The target was a MarR family transcriptional regulator from Emcibacter. Its site comprised helical surfaces, a short loop and a neighbouring strand, and the binder was a nanobody. All structures and binding outcomes here were computed, not measured.

Target sequence: MKDPDNNRQKRGGRVTGRREPMIKKNKKTAIGDITPQEARAMVLVQNVLALRHRLYRMASEAAPDHNLKSSELALIVSLGRNGTQSMSDLAKACFFSPPNATYIVSSLEKKGLVKRERSDKSSRVVYVNLTPAGEAVFETAFPQIVAKFRTFFDKRLSLEQMDYLELLLGQLVSD

Starting nanobody, numbered sequentially rather than by an antibody scheme: EVQLVESGGGVVQPGGSLRLSCVASRIIVSSVAMAWYRQTPGNQRDWLATINSKGYLNYADSVKGRFTVSRDNAKNTVYLQMNSLRPEDTALYYCRDRPFGYWGQGTLVTVSS

Computed backbone of the complex, before any changes:
């Protein structure tokens, strides 16, 4: 647990009984005086974001043998796990902007690993599928990625702790 | 634990049809992507088709137009309807959930004259 101290609060002289760096000029309320519960929430947020970044990097590095960029592999894995997706759903699933997702899909299509289809001629919705070659990449890469995630969690958590973490994360991501 | 049980395999003449079934337990087939594969001796399992949780379908070129995947949510079952069967379709057929990675035991299809 780290203290919520940023910007190195500078104190003006004042108020007895206060231990904290005190009042910044024209302070409204104690923005630098975060409650313990607020501090904990910020630590949790920071750790979740750091974990997200770490997991993304691990996945992208786990299967280097396919001569694919990490963003391309992420798209293949999403399509393999979830099957056909619209361009918008695929972008959301991979945390890409729509233009970036389009660029990556185009690159994969040139490599023969995905294909794009419209649901019908009048529809603006574009769906993306793996080709058989893309399916082969998924079948090789995904077990390597899963193995790396398993090792990461096994080294850090007991099975019981993993059960609790799964439950708690499920509560936090549901609406 | 998840169990997938394939059935419906058998011996059929070229040009014939079979319908394979994949009954799942401990997983809801409509909540995940489900896929069919086949394997011939000495080879890796080949992907054939996927049905995703929203019902979208994708087929390998080798079976497109001849094979159809469908799903019966009330029976928690995925089907592979195989038409216009050829001797090269002879294989052990598997279903699998795509969140990864339960295999059934497979069901044998033999296409012979």
């Amino acid at each position: 647990m780290k203290d919520p101290d940023n910007n190195r609060q500078k104190r003006g002289g004042r108020v007895t009984g206060r231990r904290e760096p005190m009042i910044k000029k024209n302070k409204k309320t104690a923005i630098g005086d975060i409650t313990p519960q607020e501090a904990r929430a910020m630590v949790l947020v920071q750790n979740v974001l750091a974990l997200r970044h770490r997991l993304y990097r691990m996945a992208s590095e786990a299967a280097p043998d396919h001569n694919l960029k990490s963003s391309e592999l992420a798209l293949i894995v999403s399509l393999g796990r979830n099957g056909t997706q619209s361009m918008s759903d695929l972008a959301k699933a991979c945390f890409f902007s729509p233009p970036n997702a389009t660029y990556i899909v185009s690159s994969l299509e040139k490599k023969g690993l995905v294909k794009r289809e419209r649901s019908d001629k009048s529809s603006r919705v574009v769906y993306v599928n793996l080709t058989p070659a893309g399916e082969a990449v998924f079948e090789t890469a995904f077990p390597q990625i899963v193995a790396k995630f398993r090792t990461f969690f096994d080294k850090r958590l007991s099975l019981e702790q993993m059960d609790y973490l799964e439950l708690l994360l499920g509560q936090l991501v549901s609406d | 634990e998840v169990q997938l049980v394939e059935s419906g395999g058998g011996v059929v003449q070229p040009g014939g049809s079979l319908r394979l079934s994949c009954v799942a337990s401990r997983i809801i087939v409509s909540s995940v992507a489900m896929a069919w594969y086949r394997q011939t001796p000495g080879n890796q399992r080949d992907w054939l088709a996927t049905i995703n949780s929203k019902g979208y379908l994708n087929y390998a070129d080798s079976v497109k137009g001849r094979f159809t995947v469908s799903r019966d949510n009330a029976k928690n079952t995925v089907y592979l309807q195989m038409n216009s069967l050829r001797p090269e379709d002879t294989a052990l057929y598997y279903c699998r959930d795509r969140p990864f990675g339960y295999w059934g035991q497979g069901t044998l299809v033999t296409v012979s004259s």

Initially, binder K54, R96 and R98 formed salt bridges with target D89, E139 and E135, respectively, while binder N52 lay against the target loop at G83 and T84. Each trial modified the best design so far, called the reference, and was compared with it.

In trial 1, the binder was modified through K54A+N58D, and its predicted affinity fell sharply. In CDR2, K54 had paired with target D89, and N58 had hydrogen-bonded to the backbone of target L130. No reliable pose emerged. Removing a positive charge while adding a negative one plausibly suited this acidic site poorly.

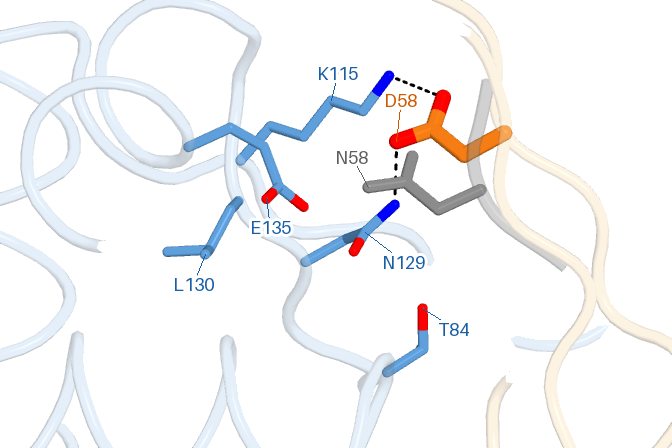
Binder N58D is shown near target N129, L130 and E135, with the old side chain gray, the new one orange and target residues blue. These views use one predicted model apiece and draw its polar contacts as dashes; some don't hold up in repeat predictions, and the text doesn't count them.

The likely effect of I28T+F100I in trial 2 was stronger predicted binding, and this variant became the reference. Binder position 28 made no lasting contact either way. F100 had rested against target F142, whereas I100 only grazed target R81 and F142, and the backbone of binder P99 gained a hydrogen bond to R81. The smaller side chain may have let CDR3 settle differently, although neither replacement was tested alone.

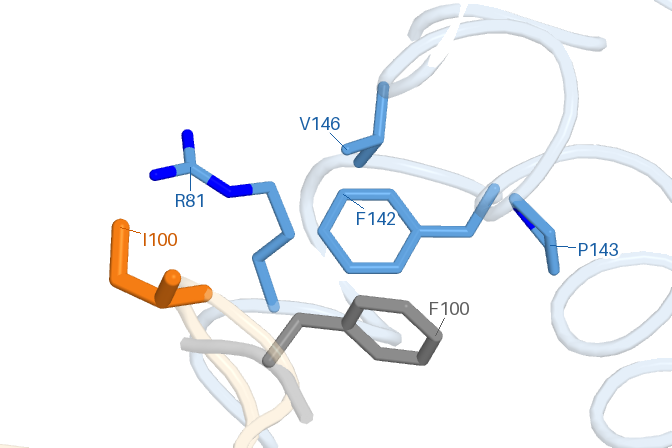
Binder F100I is shown with target R81, F142 and V146.

In trial 3, the N52D+G101H change seemed to hurt modelled binding. D52 kept the bond to the backbone of target T84 and added one to its side chain, but stopped packing against target G83. H101 packed against target F142, which glycine had only brushed. These contacts did not readily explain the decline.

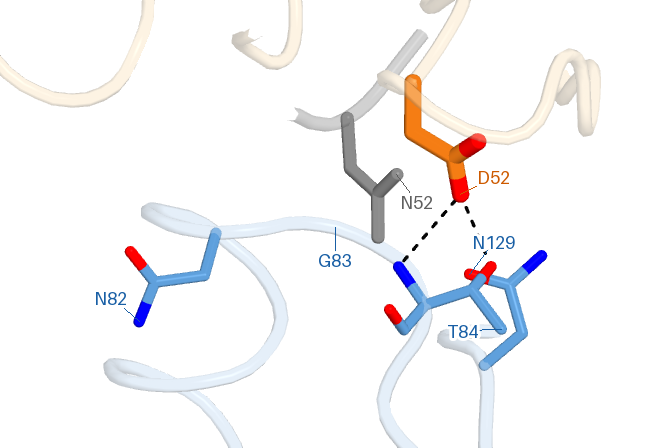
Binder N52D is shown beside target G83 and T84.

With N52I+N58Q in trial 4, predicted affinity dropped steeply. The two asparagines had bonded to the target backbone at T84 and L130, and the variant could not be placed with confidence. Isoleucine has no side-chain hydrogen-bonding group, and glutamine may have been too long.

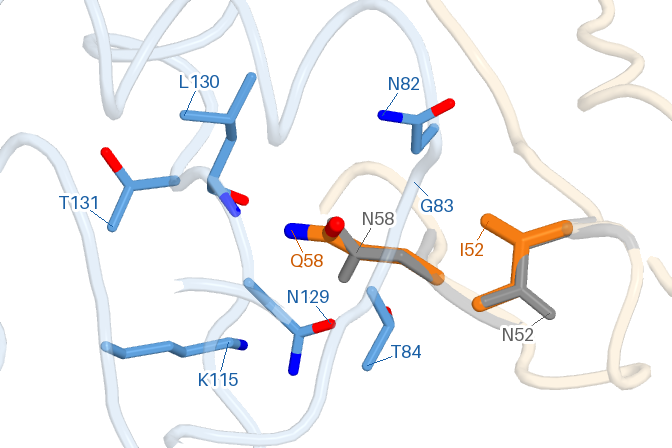
Binder N52I+N58Q is laid onto the reference pose near target T84, N129 and L130.

The expected effect of N52H+L57P+R98M in trial 5 was much weaker binding, with no dependable pose. Binder R98 had paired with target E135, bonded to the G80 backbone and packed against G80, R81 and F138. Methionine could offer only the packing. Histidine beside the target loop, or a backbone-restricting proline in CDR2, may also have contributed.

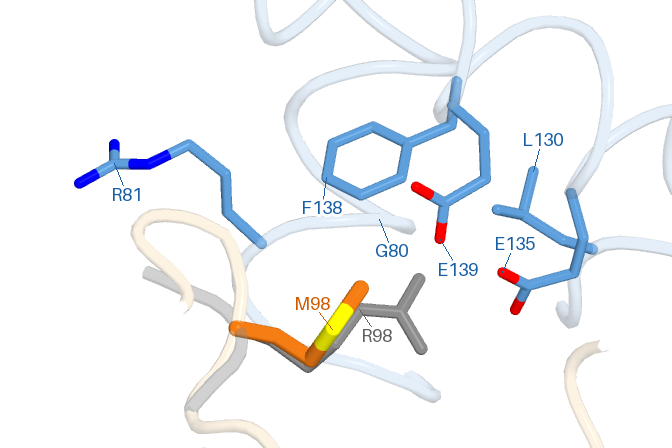
Binder R98M is overlaid on the reference pose near target G80, E135 and F138.

In trial 6, A33N+Y56F+P99S appeared to help predicted binding, and all three were carried forward. A33 had packed only against target N82, whereas N33 also reached R81 and bonded to the G80 backbone. S99 added a bond to the backbone of target R81. F56 lost the hydroxyl's bond to target Y127 but kept the ring's packing. Binder N52 also gained a bond to the backbone of target N82, and binder N58 gained bonds to target T84 and N129. The richer polar network plausibly explained the joint gain.

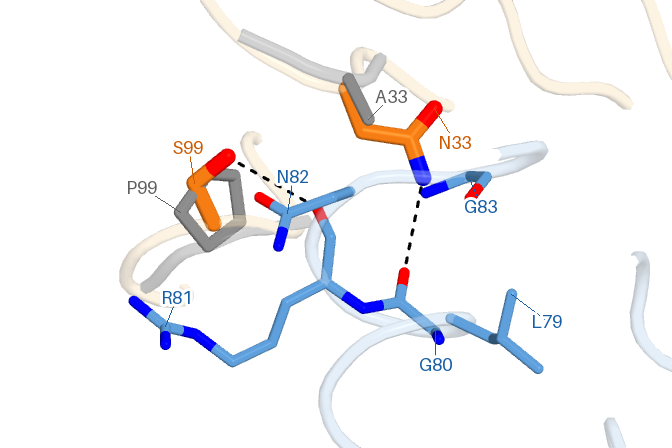
Binder A33N+P99S is shown with target G80, R81 and N82.

Trial 7 introduced K54I+R98Q, and computed affinity fell sharply. The replacements removed the charges that had paired with target D89 and E135, a likely reason why no convincing pose remained.

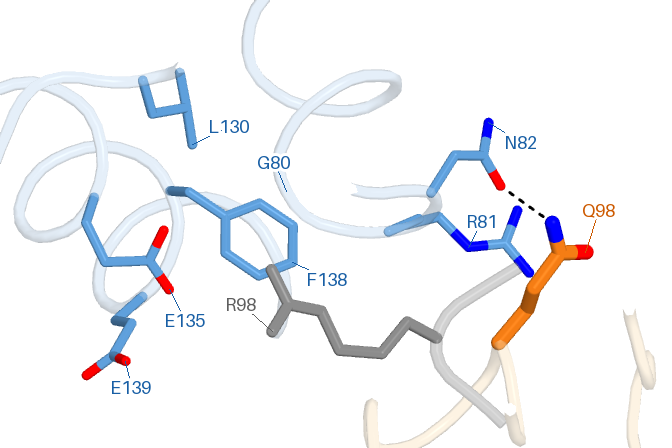
Binder R98Q is shown near target G80, E135 and F138.

The predicted effect of N33A+F56E+R98K in trial 8 was binding of about the same strength, so the reference stayed. A33 and K98 lost the bonds to the backbone of target G80, but K98 formed salt bridges with both E135 and E139. E56 still packed against target T84 and Y127 and added a hydrogen bond to the latter. Gains and losses may have cancelled.

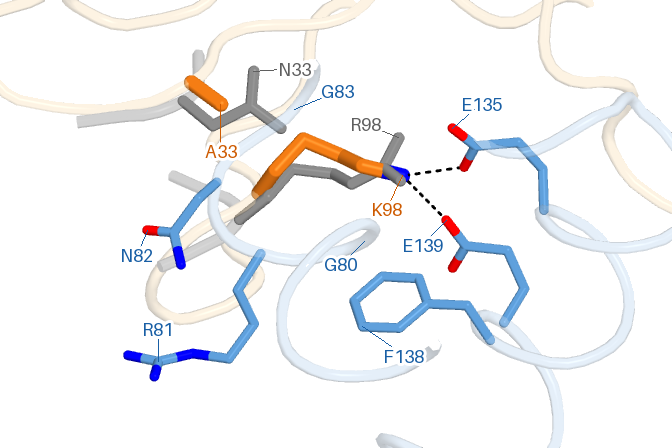
Binder R98K+N33A is shown with target G80, N82, E135 and E139.

In trial 9, N33D+N52D+R96K seemed to hurt modelled binding badly, leaving the pose uncertain. The asparagines had bonded to the target backbone at G80, N82 and T84. Aspartate side chains cannot donate hydrogen bonds, and two close together may have repelled each other. Lysine may also have matched target E139 less well than arginine.

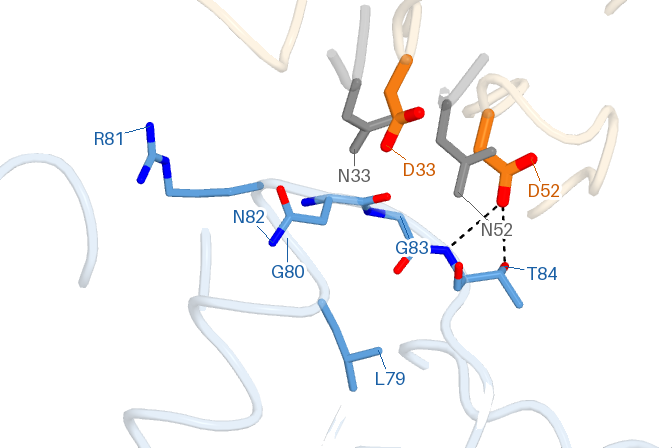
Binder N33D+N52D is shown beside target G80, N82 and T84.

Trial 10 modified the binder through N52D+R98K, and predicted affinity held roughly steady, leaving the reference unchanged. D52 lost the bond to target N82 but packed against G83 and bonded to the backbone and side chain of T84. K98 kept the links to target G80, E135 and F138. Binder K54 lost its salt bridge to target D89, suggesting that this pair was dispensable here.

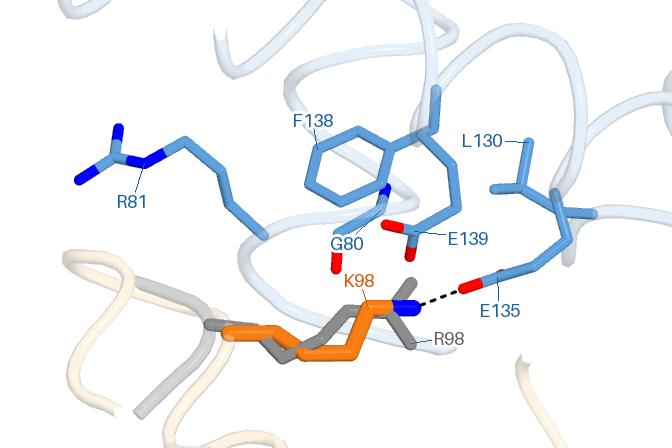
Binder R98K is shown with target G80, E135 and F138.

The expected result of N52F+R96F in trial 11 was far weaker binding, and no trustworthy pose was found. Phenylalanine rings could reproduce neither the bonds to target N82 and T84 nor the salt bridge to target E139, so either replacement might have been responsible.

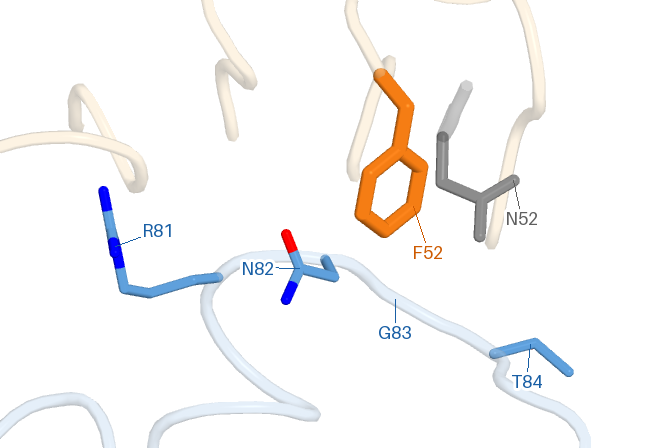
Binder N52F is shown beside target N82, G83 and T84.

In trial 12, F56V+N58M+R98L appeared very damaging to predicted binding, and the pose was unresolved. The binder gave up a ring against target Y127, an amide bonded to target T84 and N129, and a charge facing target E135. Aliphatic side chains were probably poor substitutes on so polar a surface.

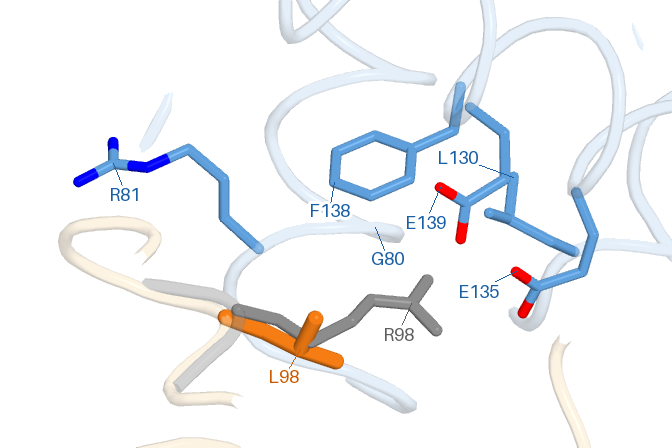
Binder R98L is laid onto the reference pose near target E135 and F138.

With N33V+R96Y in trial 13, computed affinity dropped steeply, and the binder had no reliable placement. Valine lacked the amide that had bonded to target G80, and tyrosine lacked a charge for target E139. Both losses may have mattered.

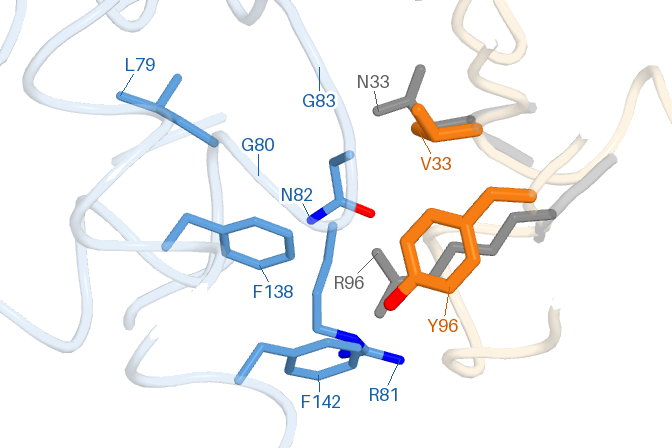
Binder N33V+R96Y is shown with target G80, N82, F138 and F142.

The modelled effect of F56Q+R96N in trial 14 was much weaker binding. Q56 still packed against target T84 but no longer against Y127, N96 made no stable contact, and binder R98 lost its packing against target G80. Since glutamate had been tolerated at position 56 in trial 8, losing the salt bridge to target E139 was the likelier cause.

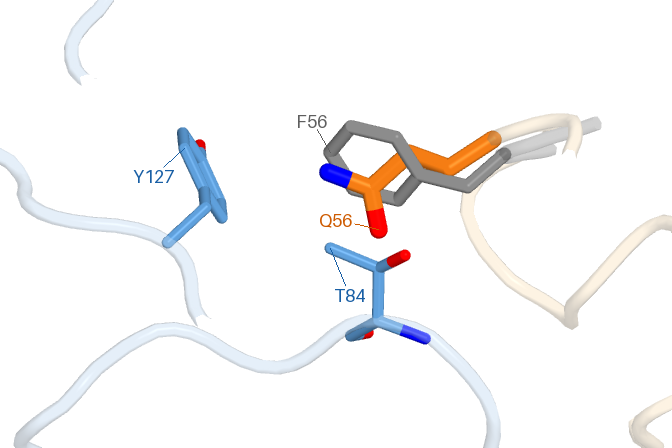
Binder F56Q is shown with target T84 and Y127.

In trial 15, S31K+V32N seemed to help predicted binding, and the variant became the reference. Neither CDR1 position contacted the target consistently, before or after. Binder Y37 and W47 lost packing against target E139 and E135, respectively, so the contacts did not explain the gain.

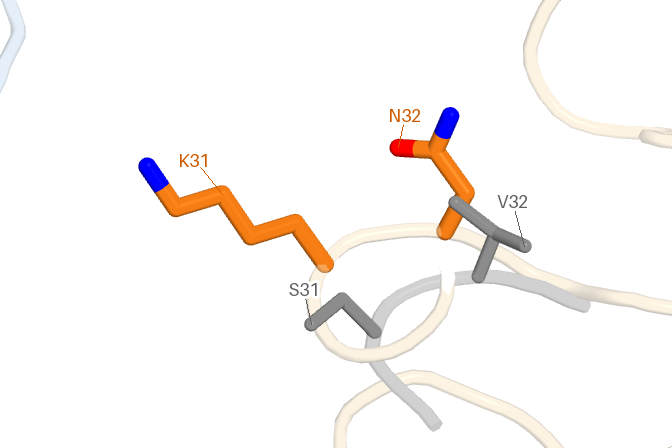
Binder S31K+V32N is shown, with no target residue close enough to draw.

Trial 16 introduced N33V+N52Y+R96S, and predicted affinity fell sharply, with no credible pose. Removing both amides that held the target backbone, along with the charge facing target E139, probably left too little to anchor the binder.

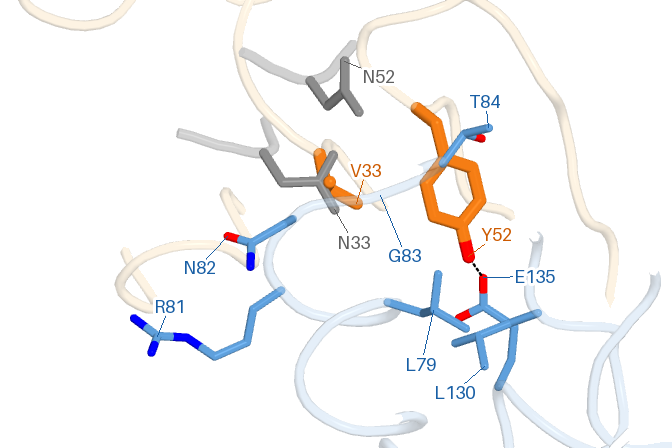
Binder N33V+N52Y is shown near target R81, N82 and T84.

The best design came from trial 15. It carried I28T+S31K+V32N+A33N+Y56F+P99S+F100I and was predicted to bind far better than the start.

Final sequence: EVQLVESGGGVVQPGGSLRLSCVASRITVSKNNMAWYRQTPGNQRDWLATINSKGFLNYADSVKGRFTVSRDNAKNTVYLQMNSLRPEDTALYYCRDRSIGYWGQGTLVTVSS

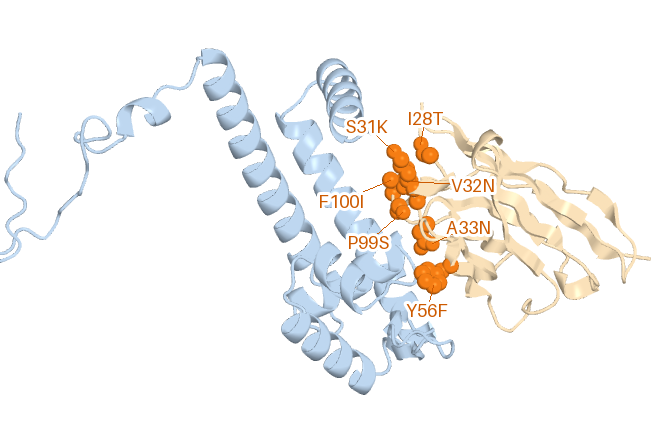
The final complex is shown with the target pale blue, the binder pale orange and the side chains that differ from the start as orange spheres.

Overall, the predictions favored positive charges facing the target's acidic helix: arginine at binder position 96 for E139, supported by a hydrogen bond from binder Y37, and arginine or lysine at 98 for E135. They also favored compact polar side chains, with binder N33, N52 and S99 bonding to the target backbone from G80 to T84, and binder N58 bridging target T84 and N129. Binder position 56 did best with a side chain reaching target Y127, while the pairing of binder K54 with target D89 looked less essential. The predictions disfavored combinations that replaced binder R96, neutralized position 98, or put a bulky or hydrophobic residue at 52. Because replacements always came in groups, these preferences for single positions remained inferences.